Biochemist: The target is a DUF4440 domain-containing protein from Fulvivirga, possibly just one domain of it, and the binder is a 72-residue minibinder.

Target: MRAYNKFLLTSLVAIIAGCTKLTEADKQVLTKTDLEFADMAHQIGVGAAFIAYADSNAIIMQNGQLPLKGIANIASLHKNTPTDLKLSWHPEKVEVASSGDLGYTFGKYTLTHMQTTEHGHYVTIWKKDKSGKWKYVLDTGTKSPDADNKVQ

Starting binder: QKRSERYSRYADPLADQIKDLLRSPSVDKEEKLFVIDFIFDILKKMEKKNGKSSEKIKKAKKYLKEQKKKLQ

Backbone model:
Amino acid sequence: MRAYNKFLLTSLVAIIAGCTKLTEADKQVLTKTDLEFADMAHQIGVGAAFIAYADSNAIIMQNGQLPLKGIANIASLHKNTPTDLKLSWHPEKVEVASSGDLGYTFGKYTLTHMQTTEHGHYVTIWKKDKSGKWKYVLDTGTKSPDADNKVQ
Amino acid sequence: QKRSERYSRYADPLADQIKDLLRSPSVDKEEKLFVIDFIFDILKKMEKKNGKSSEKIKKAKKYLKEQKKKLQ
Repeated sequence: MRAYNKFLLTSLVAIIAGCTKLTEADKQVLTKTDLEFADMAHQIGVGAAFIAYADSNAIIMQNGQLPLKGIANIASLHKNTPTDLKLSWHPEKVEVASSGDLGYTFGKYTLTHMQTTEHGHYVTIWKKDKSGKWKYVLDTGTKSPDADNKVQ
Repeated sequence: QKRSERYSRYADPLADQIKDLLRSPSVDKEEKLFVIDFIFDILKKMEKKNGKSSEKIKKAKKYLKEQKKKLQ
């Protein structure tokens, strides 16, 4: 048996293991990113967070409206956000493509406005920019039926 | 931790977004100026909520003023 054949096989196994470890690390970073995004929205406001994490060409989809495109239009939307509006969320599922630069976060959200609480589910699609930072490129959510909003 | 330290930590992410925005070829001058004004207003609100001026918030506001002047 030639020694270089064993060396090539060992090198291939190390490369595959390294790629698997990198993908899991990317998932962990994206999970943390979405949690930090939610924390910023809670602490200093939804508008501040949605600007801080937006890709320049990000798309926000709102029910009954045309898609909102671009960071300036997102800023304009949030200029009129009521001060008592609270949006909180947490990711339940996070996936990152094998390329390591595209992923999504999916989970539950809670929206509180004028003493009314609504629950729903969201998906946020993220791209990693050339500096290694995750920015959202698409964000949307749907209101869910909420049995927990019923009096027991 | 003190309330002012909590809010001031978010000044850096907001200023960093402006740095990325300024390098973006897909965002025109008017859009850059609008987002700078939006973030500046956020920083002003953070300053009022702290009751004291934070050095991080002051630095971020100064940076935004300088970048706005360069664009005009």

What is the site like?

Structural biologist: It is mostly helical. The binder's first helix lies along the target's Asp39, Met40, Gln43 and Ile44, while its second covers Ile51 and the stretch from Ile71 to Lys79. All structures and outcomes here are computed, with the predicted interface being judged, and none is measured.

Biochemist: How does the first trial, R6L+V27I in the binder, fare?

Structural biologist: The calculation strongly disfavors it. Leu6 rests against the target's Gln43 but cannot hydrogen-bond to it as Arg6 does. Ile27 makes firmer contact with the target's Ser56, while the binder's Ser26 loses its hydrogen bond to Asn57. Added grease seems a poor trade for those bonds.

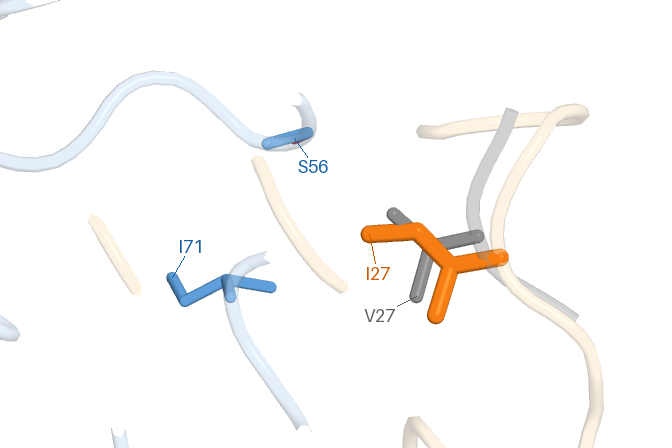
V27I near the target's Ser56 and Ile71, with the old side chain gray, the new one orange and target residues blue. Here and below, any dashes link polar atoms that lie close in one sampled model; some don't hold up in repeat predictions, and the text doesn't count them.

Biochemist: What about Y7P+Y10P+F34V?

Structural biologist: That is heavily disfavored. Both tyrosines touch the target's Ile44, and Tyr10 also lies against Met40 and Gln43 and hydrogen-bonds to Asp39. The prolines keep none of this and probably strain the first helix. Val34 retains the target's Ala72 but gives up Ala75 and Ser76.

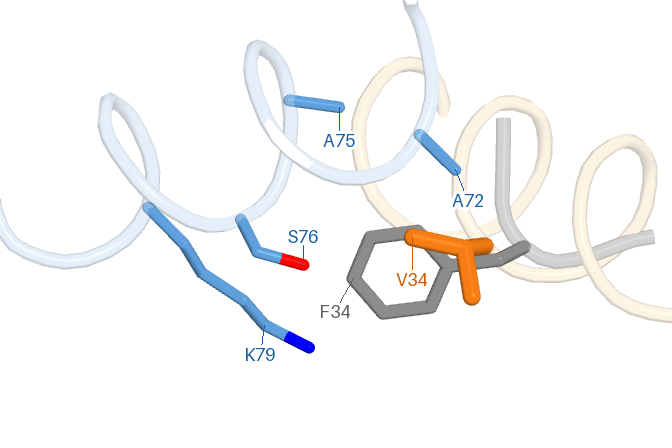
F34V beside the target's Ala72, Ala75, Ser76 and Lys79.

Biochemist: And R9E+F34V?

Structural biologist: The calculation favors this pair, making it the best design so far, and both mutations carry forward. Position 9 loses its salt bridge to the target's Asp39, and Val34 again reaches only Ala72, so the contacts don't explain the gain. It does suggest that the prolines caused the previous setback.

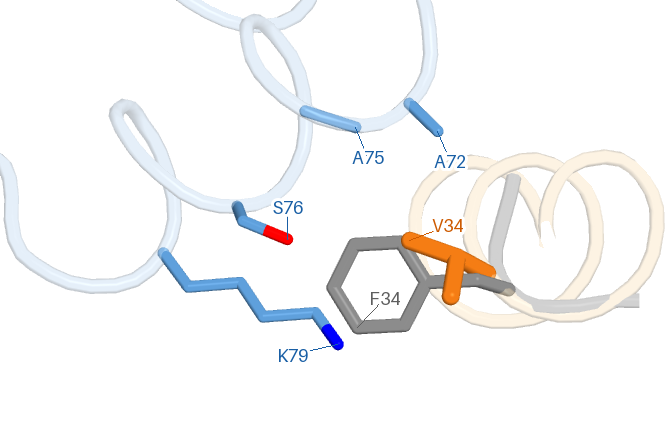
F34V with the target's Ala72, Ala75, Ser76 and Lys79.

Biochemist: What does D20V+E31I+M46A do?

Structural biologist: It is sharply disfavored, and no reliable docking emerges. It removes Asp20's salt bridges to the target's Lys133 and Lys135, and replaces Glu31 and Met46, which touch the target's Ala72 and Ile44. The blame can't be divided.

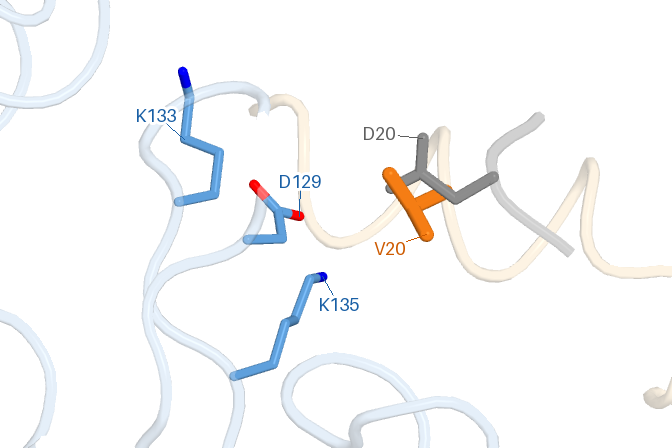
D20V near the target's Asp129, Lys133 and Lys135.

Biochemist: How about Y10F+L14K?

Structural biologist: Strongly disfavored, again without a trustworthy placement. Phe10 lacks the hydroxyl for bonding to the target's Asp39, and Lys14 puts a charge where leucine meets the target's greasy Met40. Either could be costly.

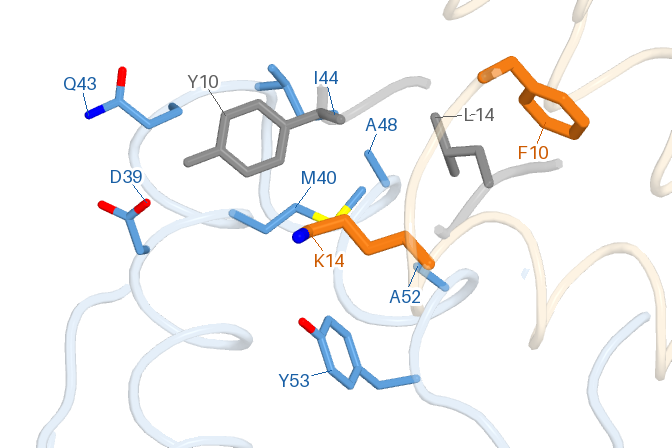
L14K and Y10F laid onto the earlier design's pose, near the target's Asp39, Met40, Gln43 and Ile44.

Biochemist: Y10P+L43S?

Structural biologist: The calculation disfavors it by a wide margin. Pro10 loses all of the tyrosine's contacts, and the binder's Tyr7 leaves the target's Ile44. Binder position 43 has no lasting contact either way, though serine might weaken the fold.

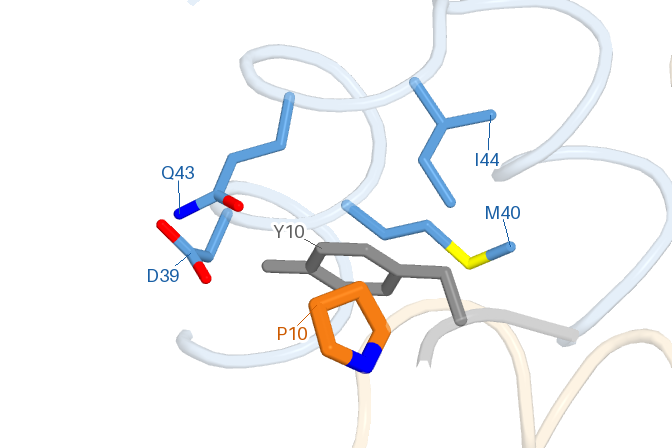
Y10P beside the target's Asp39, Met40, Gln43 and Ile44.

Biochemist: What happens with Y10E+F38L+M46Q?

Structural biologist: It is heavily disfavored, and the binder shifts. Glu10 loses touch with the target, perhaps repelled by its Asp39. Leu38 keeps the target's Ala75 and Lys79 and adds Ser76, but misses Gly47, Ile51 and His78, which the broader phenylalanine reaches. Gln46 still meets the target's Ile44.

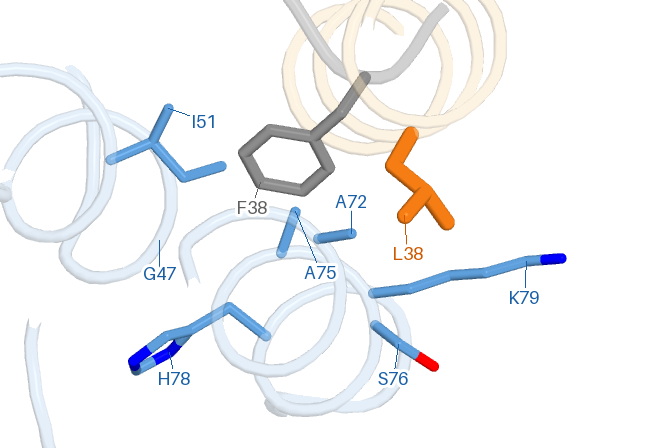
F38L among the target's Gly47, Ile51, Ala75, His78 and Lys79.

Biochemist: And Y10F+Q17E?

Structural biologist: Strongly disfavored as well. Phe10 preserves the ring's packing but loses the bond to the target's Asp39. Gln17 hydrogen-bonds to the target backbone at Ile51, Ala52 and Ala54; Glu17 gives that up, though it forms a salt bridge with Lys135. Both mutations remove hydrogen-bond donors, which may be the trouble.

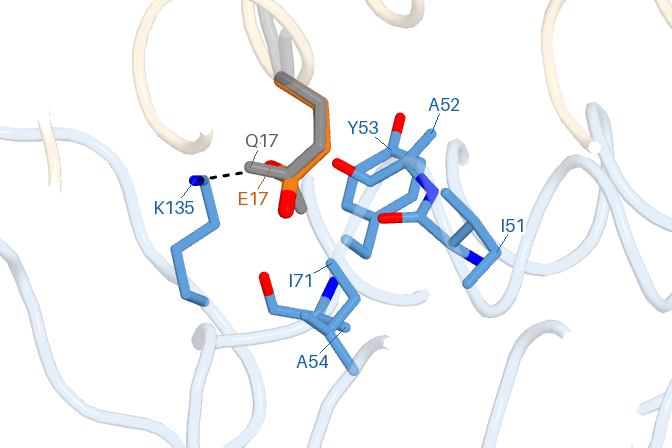
Q17E near the target's Ile51, Ala52, Ala54 and Lys135.

Biochemist: What of S4D+E5K?

Structural biologist: The calculation is essentially indifferent, and the pair isn't kept. Neither position, early in the first helix, makes a lasting target contact before or after.

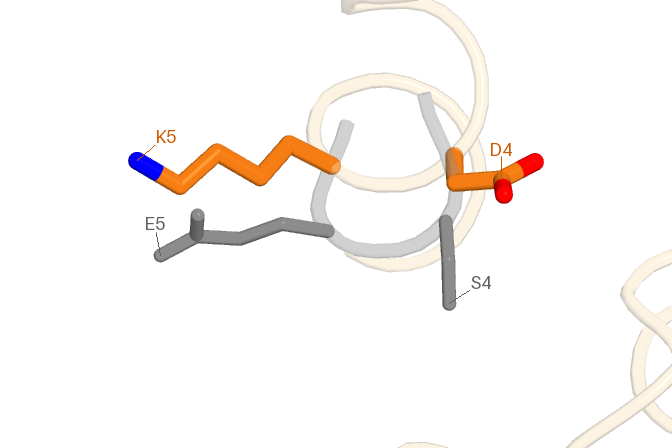
S4D and E5K, with no target residue close enough to draw.

Biochemist: How does Q17H+V34E+V35E come out?

Structural biologist: Sharply disfavored. His17 loses glutamine's hydrogen bonds. The glutamates bring charge where the valines meet the target's nonpolar Ile71 and Ala72, a likely mismatch despite Glu34's new salt bridge to Lys79. The binder moves, and its Tyr10 leaves the target's Asp39, Gln43 and Ile44.

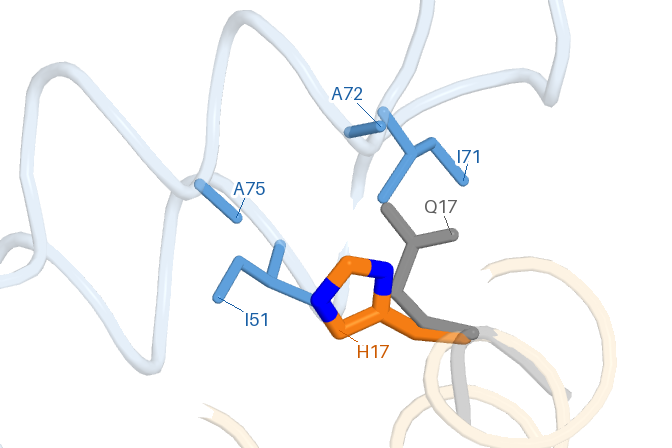
Q17H near the target's Ile51, Ile71, Ala72 and Ala75, with the old binder laid onto the new pose.

Biochemist: And S8G+P13Q+Q17R?

Structural biologist: This is favored, and all three carry forward into the best design so far. Gln13 keeps proline's contact with the target's Met40, adds packing and a hydrogen bond to Tyr53, and may steady the helix. Arg17 bonds to the target's Ala54 backbone and newly to Ser56, giving up its other hydrogen bonds. The binder's Asp20 loses its salt bridge to Lys135, and Gly8 makes no contact. The new bonds plausibly help, but no mutation is isolated.

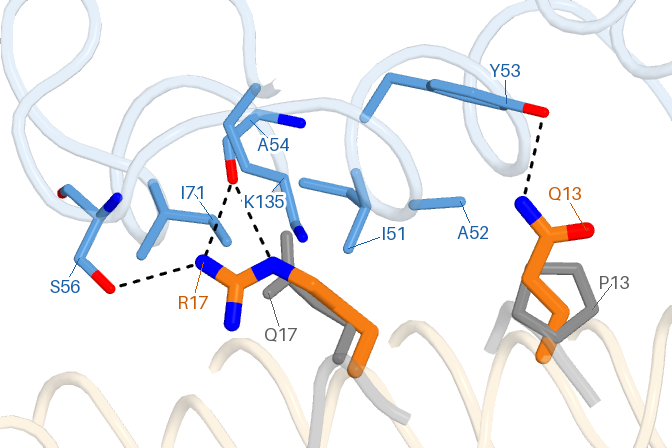
Q17R and P13Q near the target's Ala52, Tyr53, Ala54 and Ser56.

Biochemist: What does Y7F+S26M+E31M bring?

Structural biologist: The calculation heavily disfavors it. Phe7 still touches the target's Ile44, and Met31 adds Ile71 to Ala72. But Met26 drops serine's bond to the target's Asn57, and the binder's Gln13 and Arg17 lose theirs to Tyr53, Ala54 and Ser56. Fresh contacts elsewhere apparently don't compensate.

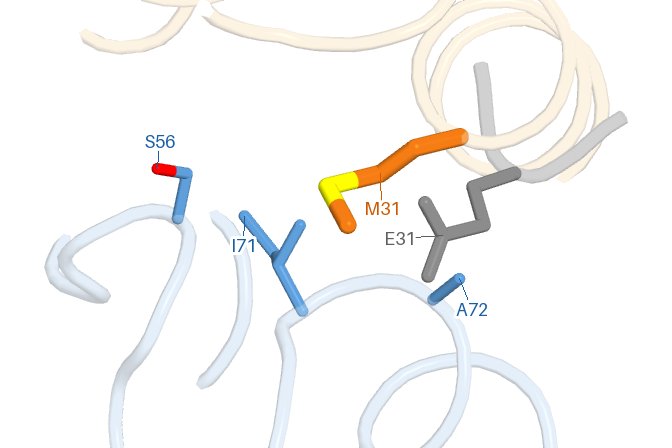
E31M beside the target's Ser56, Ile71 and Ala72.

Biochemist: Y10T+R17M?

Structural biologist: Strongly disfavored, with no dependable binding arrangement predicted. Threonine is probably too short to replace tyrosine over the target's Met40 and Ile44, and methionine cannot supply arginine's hydrogen bonds.

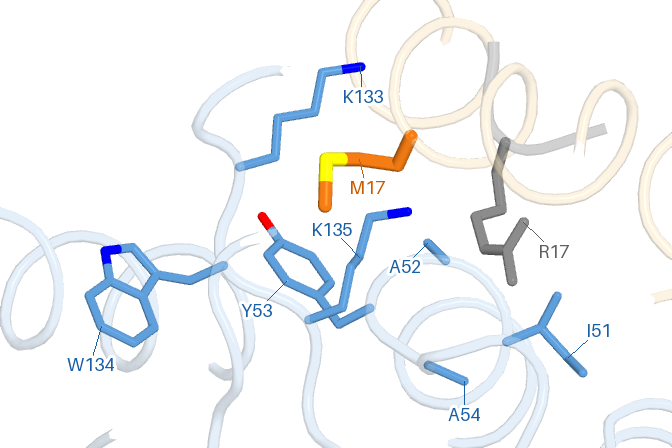
R17M near the target's Ala52, Tyr53, Ala54 and Lys135.

Biochemist: How about L14I+S24A+S26I?

Structural biologist: It is disfavored by a large margin. Ile14 adds the target's Ile44 to Met40, and position 24 only grazes Ser56 either way. In the binder's loop, Ile26 touches the target's Asn57 without hydrogen-bonding, while Arg17 trades Ala54 and Ser56 for the target's Trp134 backbone. Disturbing that polar patch may be the cost.

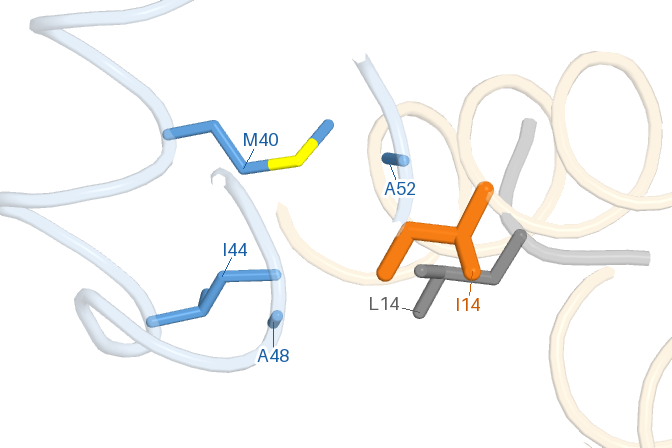
L14I among the target's Met40, Ile44, Ala48 and Ala52.

Biochemist: And R6D+Y10P+S24N?

Structural biologist: Heavily disfavored. Asp6 loses arginine's contact with the target's Gln43. Pro10 touches Gln43 and Ile44 but not Asp39 or Met40, and Asn24 merely brushes Ser56. The binder's Gln13 and Arg17 also lose their bonds to the target's Tyr53 and Ala54, suggesting a disturbed first helix.

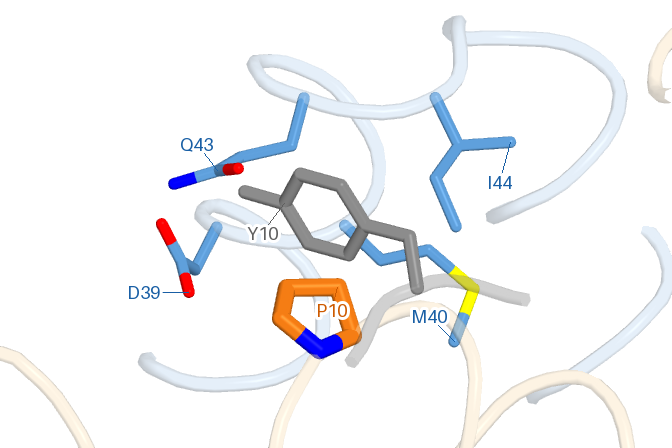
Y10P near the target's Asp39, Met40, Gln43 and Ile44, with the old binder laid onto the new pose.

Biochemist: What about D20M+F38H?

Structural biologist: It comes out about even and isn't adopted. Met20 replaces a like-charge approach to the target's Asp129 with packing against Asp129 and Lys135. His38 keeps the target's Ala75, His78 and Lys79 but loses Gly47 and Ile51, while the binder's Asp41 gains a hydrogen bond to His78. Gains and losses may cancel.

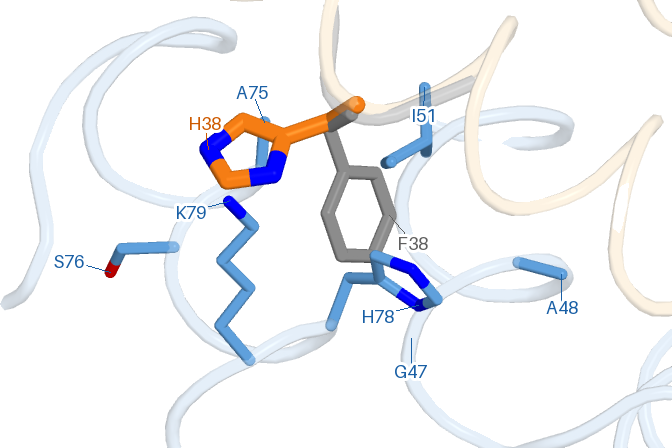
F38H among the target's Gly47, Ile51, Ala75, His78 and Lys79.

Biochemist: Which design is best overall?

Structural biologist: The one carrying S8G+R9E+P13Q+Q17R+F34V. The calculation strongly favors it over the start, and its interface is predicted with confidence.

Final binder: QKRSERYGEYADQLADRIKDLLRSPSVDKEEKLVVIDFIFDILKKMEKKNGKSSEKIKKAKKYLKEQKKKLQ

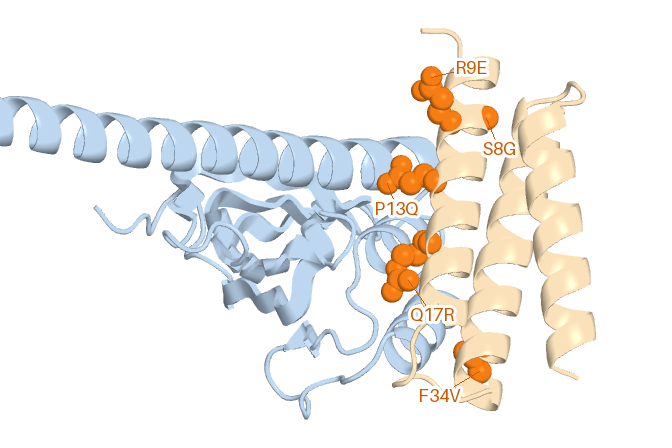
The final complex, with the target pale blue, the binder pale orange and side chains that differ from the start as orange spheres.

Biochemist: So what does this target want?

Structural biologist: The predictions favor tyrosine at binder position 10, with its ring over the target's Met40, Gln43 and Ile44 and its hydroxyl at Asp39. Every variant replacing it fares much worse, though each carries other mutations too. They also favor hydrogen-bonding side chains: Gln13 for the target's Tyr53, Arg17 for Ala54 and Ser56, and Ser26 for Asn57.

Elsewhere they favor nonpolar cover, from the binder's Leu14 on Met40, Val34 and Val35 around Ala72, and a ring at 38 near Ala75, His78 and Lys79. Binder positions 4 and 5 look tolerant. The predictions argue against adding prolines to the first helix, putting charges on the nonpolar patches, and trading the hydrogen bonds at 17 and 26 for grease.